# Mutating an antibody Fv against a histidine-containing protein

The site on this histidine-containing protein posed a mixed chemical problem. Exposed aromatic and aliphatic side chains lay among lysines, acids and amides, so an antibody had to cover nonpolar surface without stranding polar groups. All structures and binding effects described here were computed, and none was measured.

Target sequence: MKIFRKCDNMIMINLDCLETASKLVSMCEKYKDQMDMDVIYGRYVIDACSILAVTSLVGNIVKIQANCNDNSSLQSLKNDIISIGGWVPIQFKKE

Starting Fv: VH: QVQLKESGPGLVAPSQSLSITCTVSGFSLTDKDINWVRQPPGKGLEWLGMISSSGSTTYNSALKSRLSISKDNSKSQVFLKMNSLHTDDTARYYCARSEDQFLLYWGQGTTLTVSS VL: DIQMTQSPASLSASVGETVTITCRASGNVSIYVAWYQQKQGKSPQLLVYYITLLLDGVPSRFSGSGSGTQYSLKINSLQPEDFGSYYCQHSDNYRITFGGGTKLEIK

Numbering is sequential along each chain. Residues marked heavy or light belong to the antibody, and all others to the target. Each trial modified the running best, initially the starting Fv, and was compared with it.

## Trial 1: heavy p.Lys32His + light p.Tyr49Trp + light p.Leu54Asn + light p.Tyr94His

Light Tyr49, a framework residue, hydrogen-bonded to Gln91 and the Phe92 backbone, and light Tyr94 to Lys78. Heavy Lys32 grazed Asp8, and light Leu54 grazed Gln91. Predicted binding was greatly reduced. No reliable complex emerged, possibly because both tyrosine hydroxyls were removed.

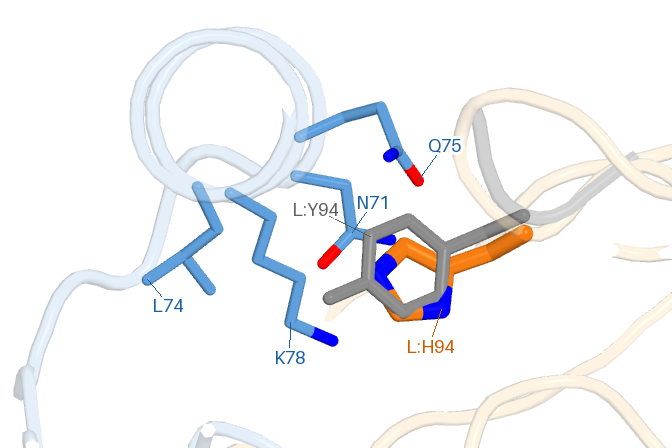
Light p.Tyr94His overlaid on the earlier pose near Asn71 and Lys78, with the old side chain gray, the new orange and target residues blue. Throughout, dashed lines are the polar contacts of just the one model drawn; a bond that most other predictions lack is treated as absent in the text.

## Trial 2: heavy p.Ser52Asn + heavy p.Ser56Thr + light p.Tyr49Trp + light p.Tyr50Asp

Both heavy serines skirted Asn71, while light Tyr49 lay against Phe92 and light Tyr50 covered Trp87, Pro89 and Phe92. The calculation strongly disfavored the variant, leaving its placement uncertain. A carboxylate plausibly suited this nonpolar patch poorly.

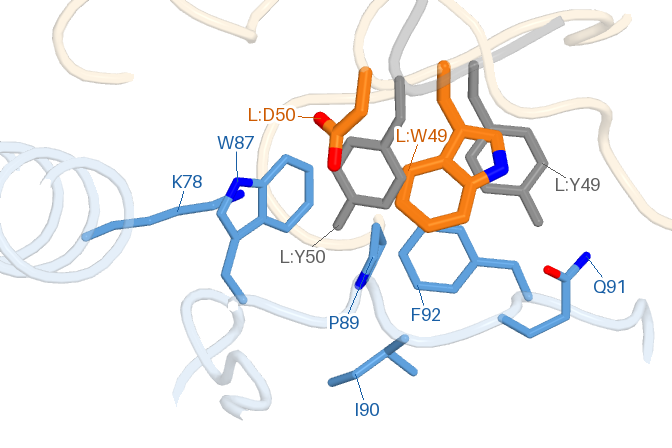
Light p.Tyr49Trp + light p.Tyr50Asp near Trp87, Pro89 and Phe92.

## Trial 3: heavy p.Ser56Glu + light p.Tyr50His

Heavy Ser56 (CDR-H2) lightly touched Asn69 and Asn71, and light Tyr50 (CDR-L2) covered the Trp87 patch. The pair was predicted to improve binding and became the running best. Heavy Glu56 hydrogen-bonded to the Asn71 backbone despite nearby Asp70, heavy Ser54 gained a backbone bond to Asn69, and light His50 retained Pro89. The new bonds may have outweighed the smaller ring's lost contacts.

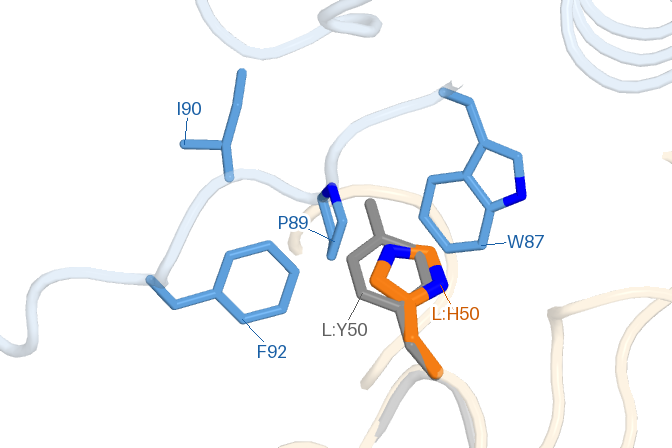
Light p.Tyr50His near Trp87, Pro89 and Phe92.

## Trial 4: light p.Asp92Gln + light p.Tyr94Phe

In CDR-L3, light Asp92 had no persistent partner, whereas light Tyr94 contacted Asn71 and bonded to Lys78. Predicted binding was reduced. Light Gln92 remained unengaged, light Phe94 kept only Asn71, and light Asn93 lost its bond to Ser72. These polar losses perhaps outweighed a new salt bridge from heavy Arg97 to Glu95.

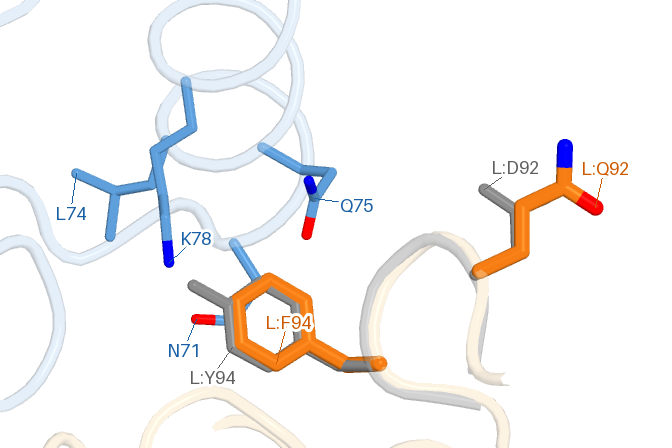
Light p.Asp92Gln + light p.Tyr94Phe near Asn71 and Lys78.

## Trial 5: heavy p.Phe102Trp + light p.Leu55Gln + light p.Asp56Gln + light p.Tyr94Gln

Heavy Phe102 rested against Phe92, light Leu55 against Lys94 and light Tyr94 against Asn71; light Asp56 brushed Gln91 and Phe92. The mutations were predicted to impair binding severely. Without a dependable model, crowding at Phe92 and lost nonpolar contact remained conjectures.

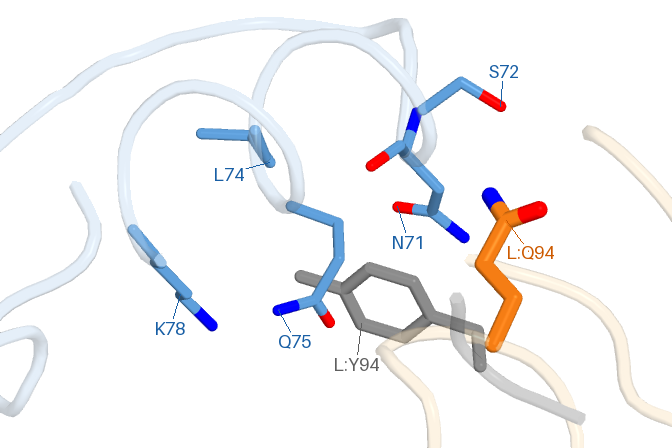
Light p.Tyr94Gln overlaid on the earlier pose near Asn71 and Lys78.

## Trial 6: heavy p.Glu56Asn + light p.Tyr32Gln

Heavy Glu56 bonded to the Asn71 backbone, and light Tyr32 (CDR-L1) both lay against and bonded to Gln75. Predicted binding fell sharply. Heavy Asn56 switched to the Asn69 backbone, and light Gln32 found no lasting partner. Both shorter side chains probably lacked the necessary reach.

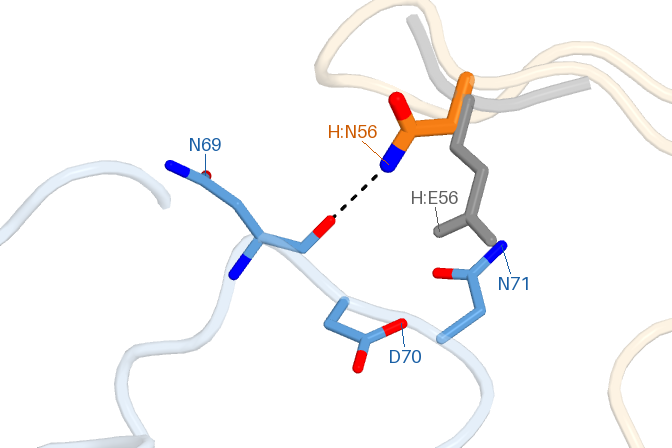
Heavy p.Glu56Asn near Asn69, Asp70 and Asn71.

## Trial 7: heavy p.Ser52Leu + heavy p.Asp100Arg

Heavy Ser52 grazed Asn71, while heavy Asp100 (CDR-H3) formed a salt bridge with Lys78 and touched Phe92. The pair was strongly disfavored by the calculation. No trustworthy pose resulted, but arginine would be expected to repel Lys78.

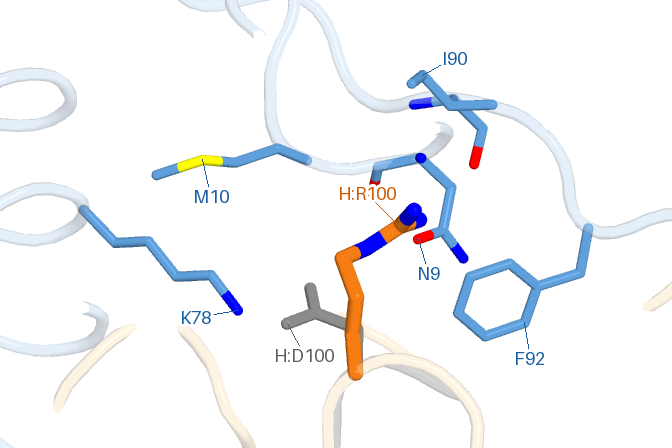
Heavy p.Asp100Arg overlaid on the earlier pose near Lys78 and Phe92.

## Trial 8: heavy p.Lys32Tyr + light p.Leu53Ser

Heavy Lys32 (CDR-H1) had no regular partner, and light Leu53 leaned on Pro89. Predicted binding improved, and both mutations were carried forward. Heavy Tyr32 lay against Lys6, while light Ser53 scarcely reached Pro89. Replacing a positive charge with a ring near Lys6 may have helped, although neither mutation was tested alone.

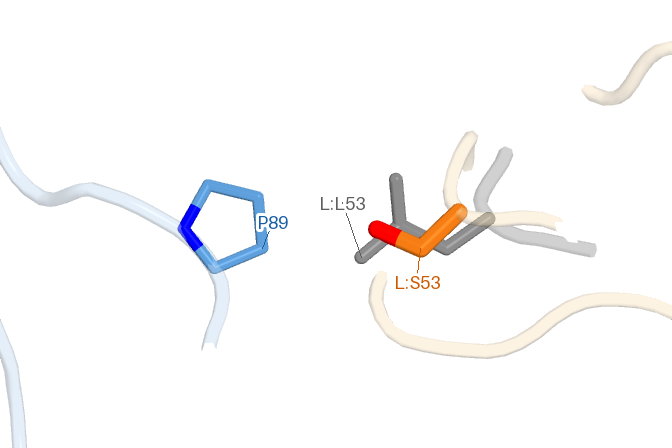
Light p.Leu53Ser beside Pro89.

## Trial 9: heavy p.Gln101Glu + light p.Tyr32Glu + light p.Ser53Thr + light p.Tyr94Phe

Heavy Gln101 and light Tyr32 both hydrogen-bonded to Gln75. Light Ser53 skimmed Pro89, and light Tyr94 now contacted only Asn71. Predicted binding dropped steeply, and the complex could not be modelled reliably. Two carboxylates converging on Gln75 might have repelled each other.

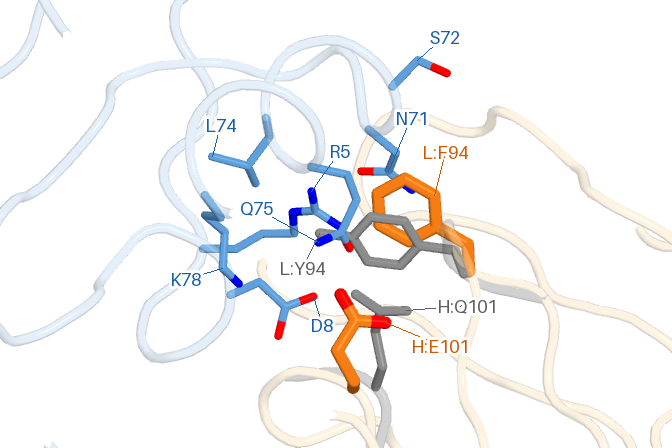
Heavy p.Gln101Glu + light p.Tyr94Phe overlaid on the earlier pose near Asn71 and Gln75.

## Trial 10: heavy p.Ser54Gly + heavy p.Leu104His + light p.Tyr49Pro + light p.Leu55Gly

Heavy Leu104, light Tyr49 and light Leu55 surrounded Phe92, with the tyrosine also bonding to Gln91 and the Ile90 and Phe92 backbones. Heavy Ser54 grazed Asn69. The set was predicted to impair binding greatly. Light Pro49 still touched Phe92 but made no hydrogen bonds, light Gly55 lost contact, and heavy His104 lacked the leucine's contact with Lys94. The target's loop had probably lost both anchoring and cover.

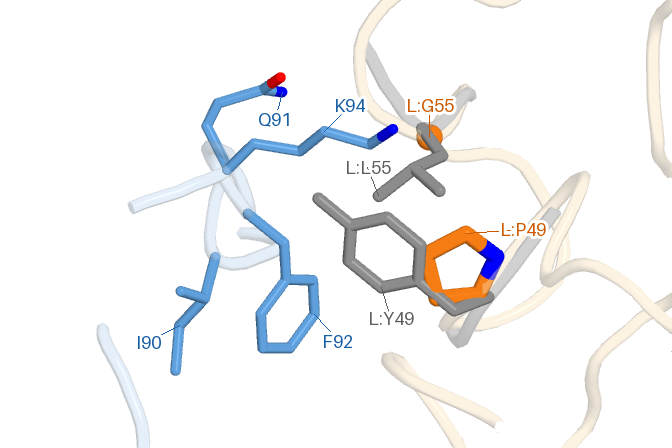
Light p.Tyr49Pro + light p.Leu55Gly near Ile90, Gln91 and Phe92.

## Trial 11: heavy p.Tyr32Lys + light p.Ile31Tyr + light p.Asp56Trp + light p.Tyr94Phe

Heavy Tyr32 contacted Lys6, light Ile31 met Ile82 and Trp87, light Asp56 brushed Gln91, and light Tyr94 lay against Asn71. The calculation favored this variant, which became the running best. Light Tyr31 additionally reached Ile11, light Trp56 spread across Phe92, Lys93 and Lys94, and light His50 bonded to the Ile90 backbone. Light Phe94 kept Asn71, while the restored heavy Lys32 merely grazed Glu95. Broader aromatic coverage was the likeliest explanation, since rings can cover both hydrophobic residues and lysine methylenes.

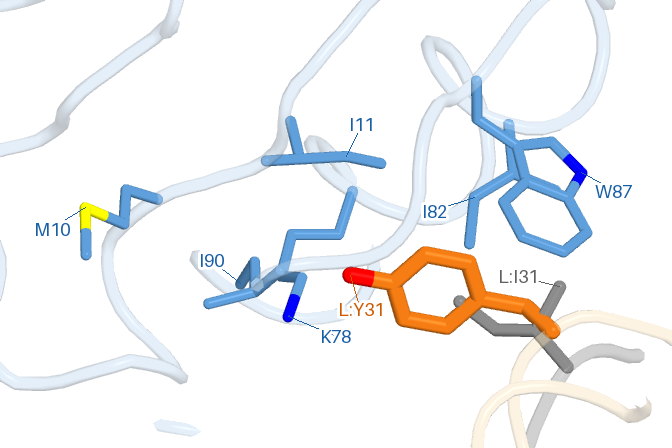
Light p.Ile31Tyr near Ile11, Ile82 and Trp87.

## Trial 12: heavy p.Glu56Asp + light p.Tyr31Lys

Heavy Glu56 held the Asn71 backbone, and light Tyr31 spanned Ile11, Ile82 and Trp87. Predicted binding was much reduced, with no credible pose. Aspartate may have been too short, and lysine would have brought charge to a hydrophobic patch near Lys78.

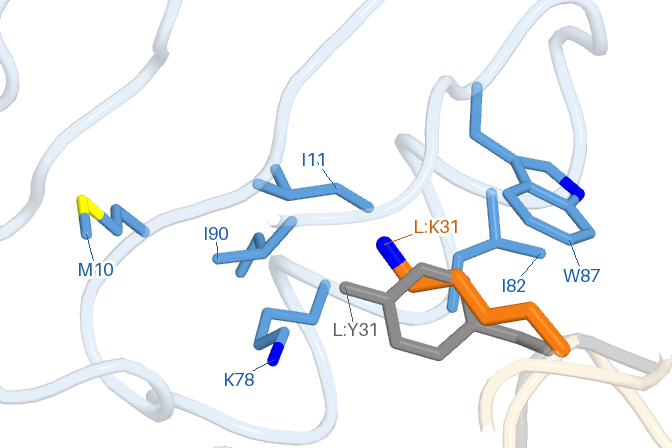
Light p.Tyr31Lys overlaid on the earlier pose near Ile11, Ile82 and Trp87.

## Trial 13: heavy p.Asp100Glu + heavy p.Phe102Trp

Both original residues touched Phe92, and heavy Asp100 also paired with Lys78 and made a backbone hydrogen bond with Asp8. These conservative mutations were strongly disfavored by the calculation. The salt bridge and Phe92 contacts survived, but the Asp8 bond vanished, as did contacts from light Tyr31 to Ile11, light Tyr32 to Lys78 and light His50 to the Ile90 backbone. Extra bulk may have displaced these neighbors.

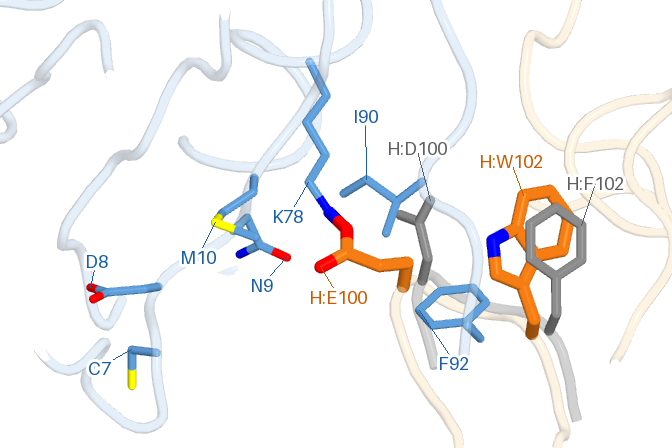
Heavy p.Asp100Glu + heavy p.Phe102Trp near Asp8, Lys78 and Phe92.

## Trial 14: light p.Tyr31Glu + light p.His50Tyr

Light Tyr31 covered Ile11, Ile82 and Trp87, while light His50 touched Trp87 and Pro89 and bonded to the Ile90 backbone. Predicted binding declined substantially. Light Glu31 retained only Trp87, and light Tyr50 lost Ile90. Reduced hydrophobic cover and the missing bond probably both contributed.

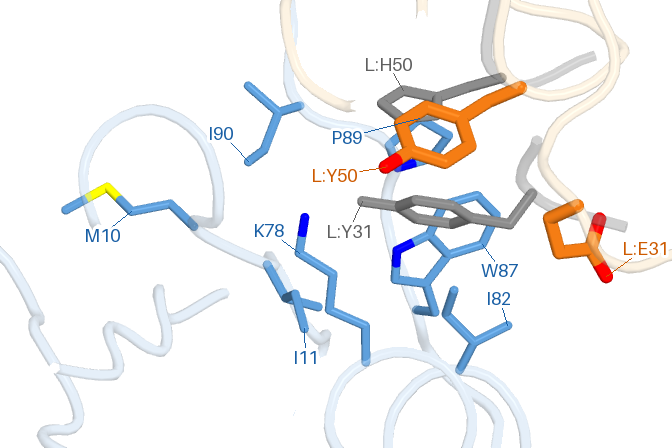
Light p.Tyr31Glu + light p.His50Tyr near Ile82, Trp87 and Ile90.

## Trial 15: heavy p.Asp31Ala + heavy p.Ser53Lys + heavy p.Tyr105Phe + light p.Asn93Leu

Heavy Asp31 and heavy Ser53 bordered Lys6, heavy Tyr105 bonded to the Glu95 backbone, and light Asn93 touched Gln75. The combination was predicted to impair binding markedly. Its pose was unresolved, though removing an acid and adding a base near Lys6 could have caused repulsion.

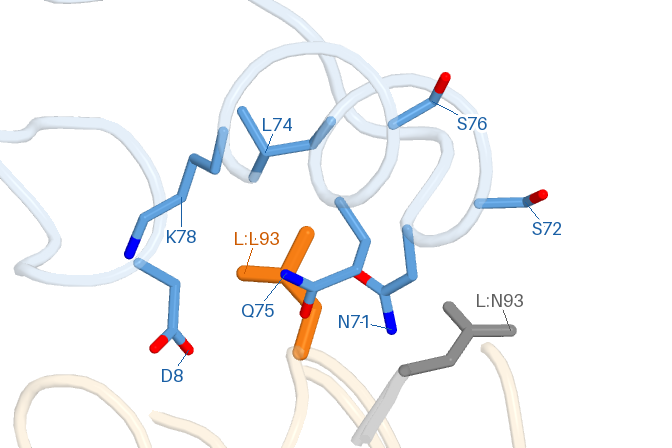
Light p.Asn93Leu overlaid on the earlier pose near Ser72 and Gln75.

## Trial 16: heavy p.Glu99Arg + light p.Ser53Thr

Heavy Glu99 contacted Phe92 close to the like-charged Glu95, and light Ser53 skimmed Pro89. The calculation strongly disfavored the pair and gave no convincing complex. Charge pairing with Glu95 would have suggested a gain, so the earlier contacts did not explain this result.

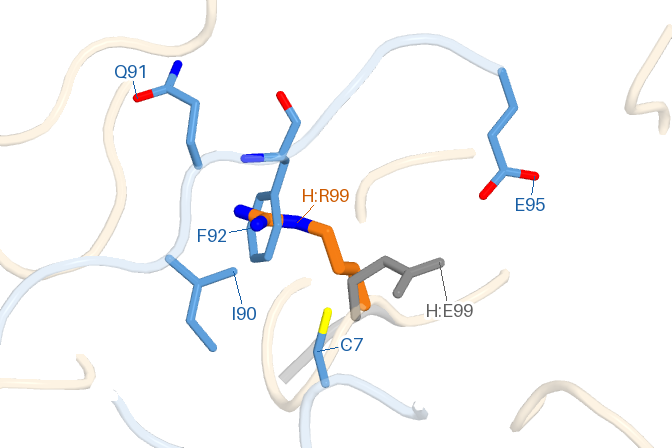
Heavy p.Glu99Arg overlaid on the earlier pose near Phe92 and Glu95.

## Trial 17: light p.Leu55Ile + light p.Phe94Leu

Light Leu55 rested against Phe92, and light Phe94 against Asn71. Predicted binding was reduced. Light Leu94 touched Asn71 and Gln75, and heavy Ser52 and heavy Glu56 gained bonds to Asn71, but light Ile55 scarcely reached Phe92. Isoleucine's earlier branching may have loosened the fit there.

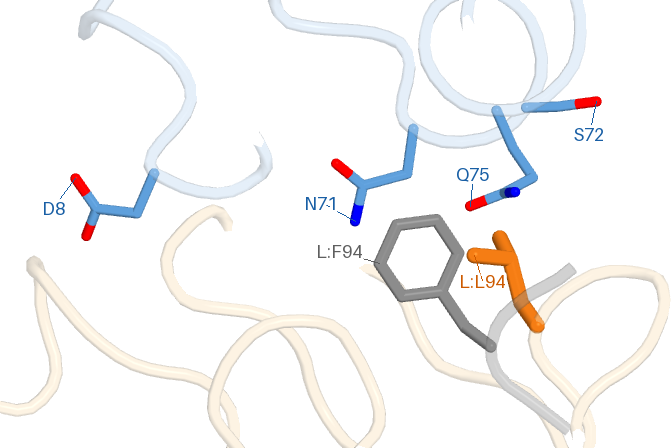
Light p.Phe94Leu near Asn71 and Gln75.

## Trial 18: heavy p.Asp100His + heavy p.Tyr105Glu + light p.Asp92Ser + light p.Asn93Ser

Heavy Asp100 paired with Lys78, heavy Tyr105 bonded to the Glu95 backbone, light Asp92 grazed Asn79, and light Asn93 touched Gln75. Predicted binding was severely reduced, and no reliable pose was found. Losing the salt bridge and placing an acid beside Glu95 were plausible causes.

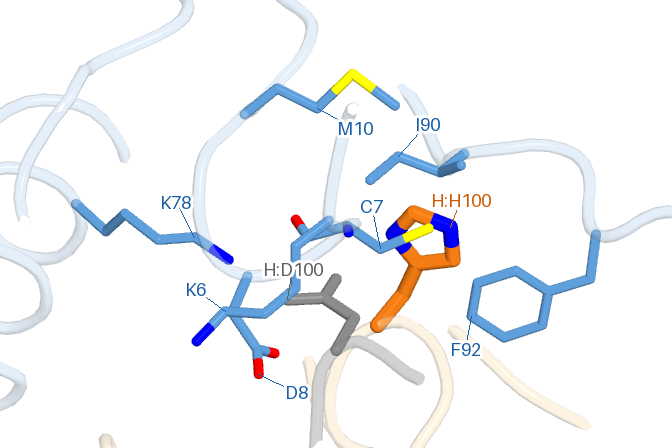
Heavy p.Asp100His overlaid on the earlier pose near Asp8, Lys78 and Phe92.

## The resulting design and the preferences of the site

The best design came from trial 11. It was predicted to bind far better than the starting Fv, with a confidently modelled interface, and carried heavy p.Ser56Glu + light p.Ile31Tyr + light p.Tyr50His + light p.Leu53Ser + light p.Asp56Trp + light p.Tyr94Phe.

Final Fv: VH: QVQLKESGPGLVAPSQSLSITCTVSGFSLTDKDINWVRQPPGKGLEWLGMISSSGETTYNSALKSRLSISKDNSKSQVFLKMNSLHTDDTARYYCARSEDQFLLYWGQGTTLTVSS VL: DIQMTQSPASLSASVGETVTITCRASGNVSYYVAWYQQKQGKSPQLLVYHITSLLWGVPSRFSGSGSGTQYSLKINSLQPEDFGSYYCQHSDNFRITFGGGTKLEIK

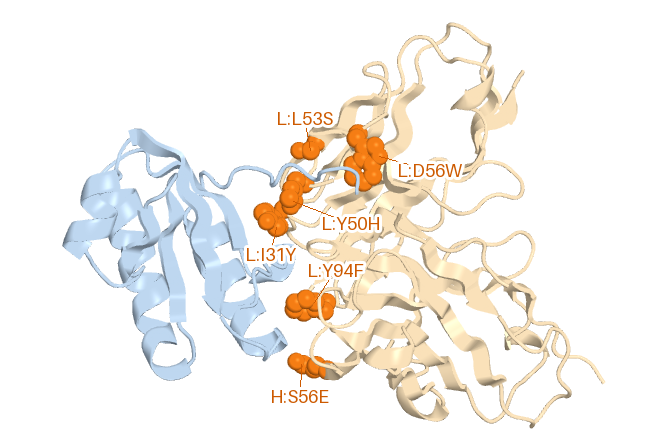
The final complex, with the target pale blue, the antibody pale orange and side chains differing from the start as orange spheres.

Because mutations always came in groups, each positional preference remained an inference. The predictions favored close nonpolar cover of Phe92 by heavy Phe102, heavy Leu104 and light Leu55, with aromatics extending outward: light Trp56 toward Lys93 and Lys94, and light Tyr31 over Ile11, Ile82 and Trp87. At Asn71, light position 94 accepted tyrosine or phenylalanine, depending on context.

They also favored polar groups of the appropriate length: heavy Asp100 for Lys78, heavy Glu56 for the Asn71 backbone, heavy Gln101 and light Tyr32 for Gln75, and light Tyr49 and light His50 for the backbone of the Ile90–Phe92 loop. They disfavored variants that placed charge on the Trp87 patch, reversed the acids at heavy positions 99 or 100, enlarged heavy Asp100 or heavy Phe102, shortened heavy Glu56, or replaced light Tyr32 or light Tyr49.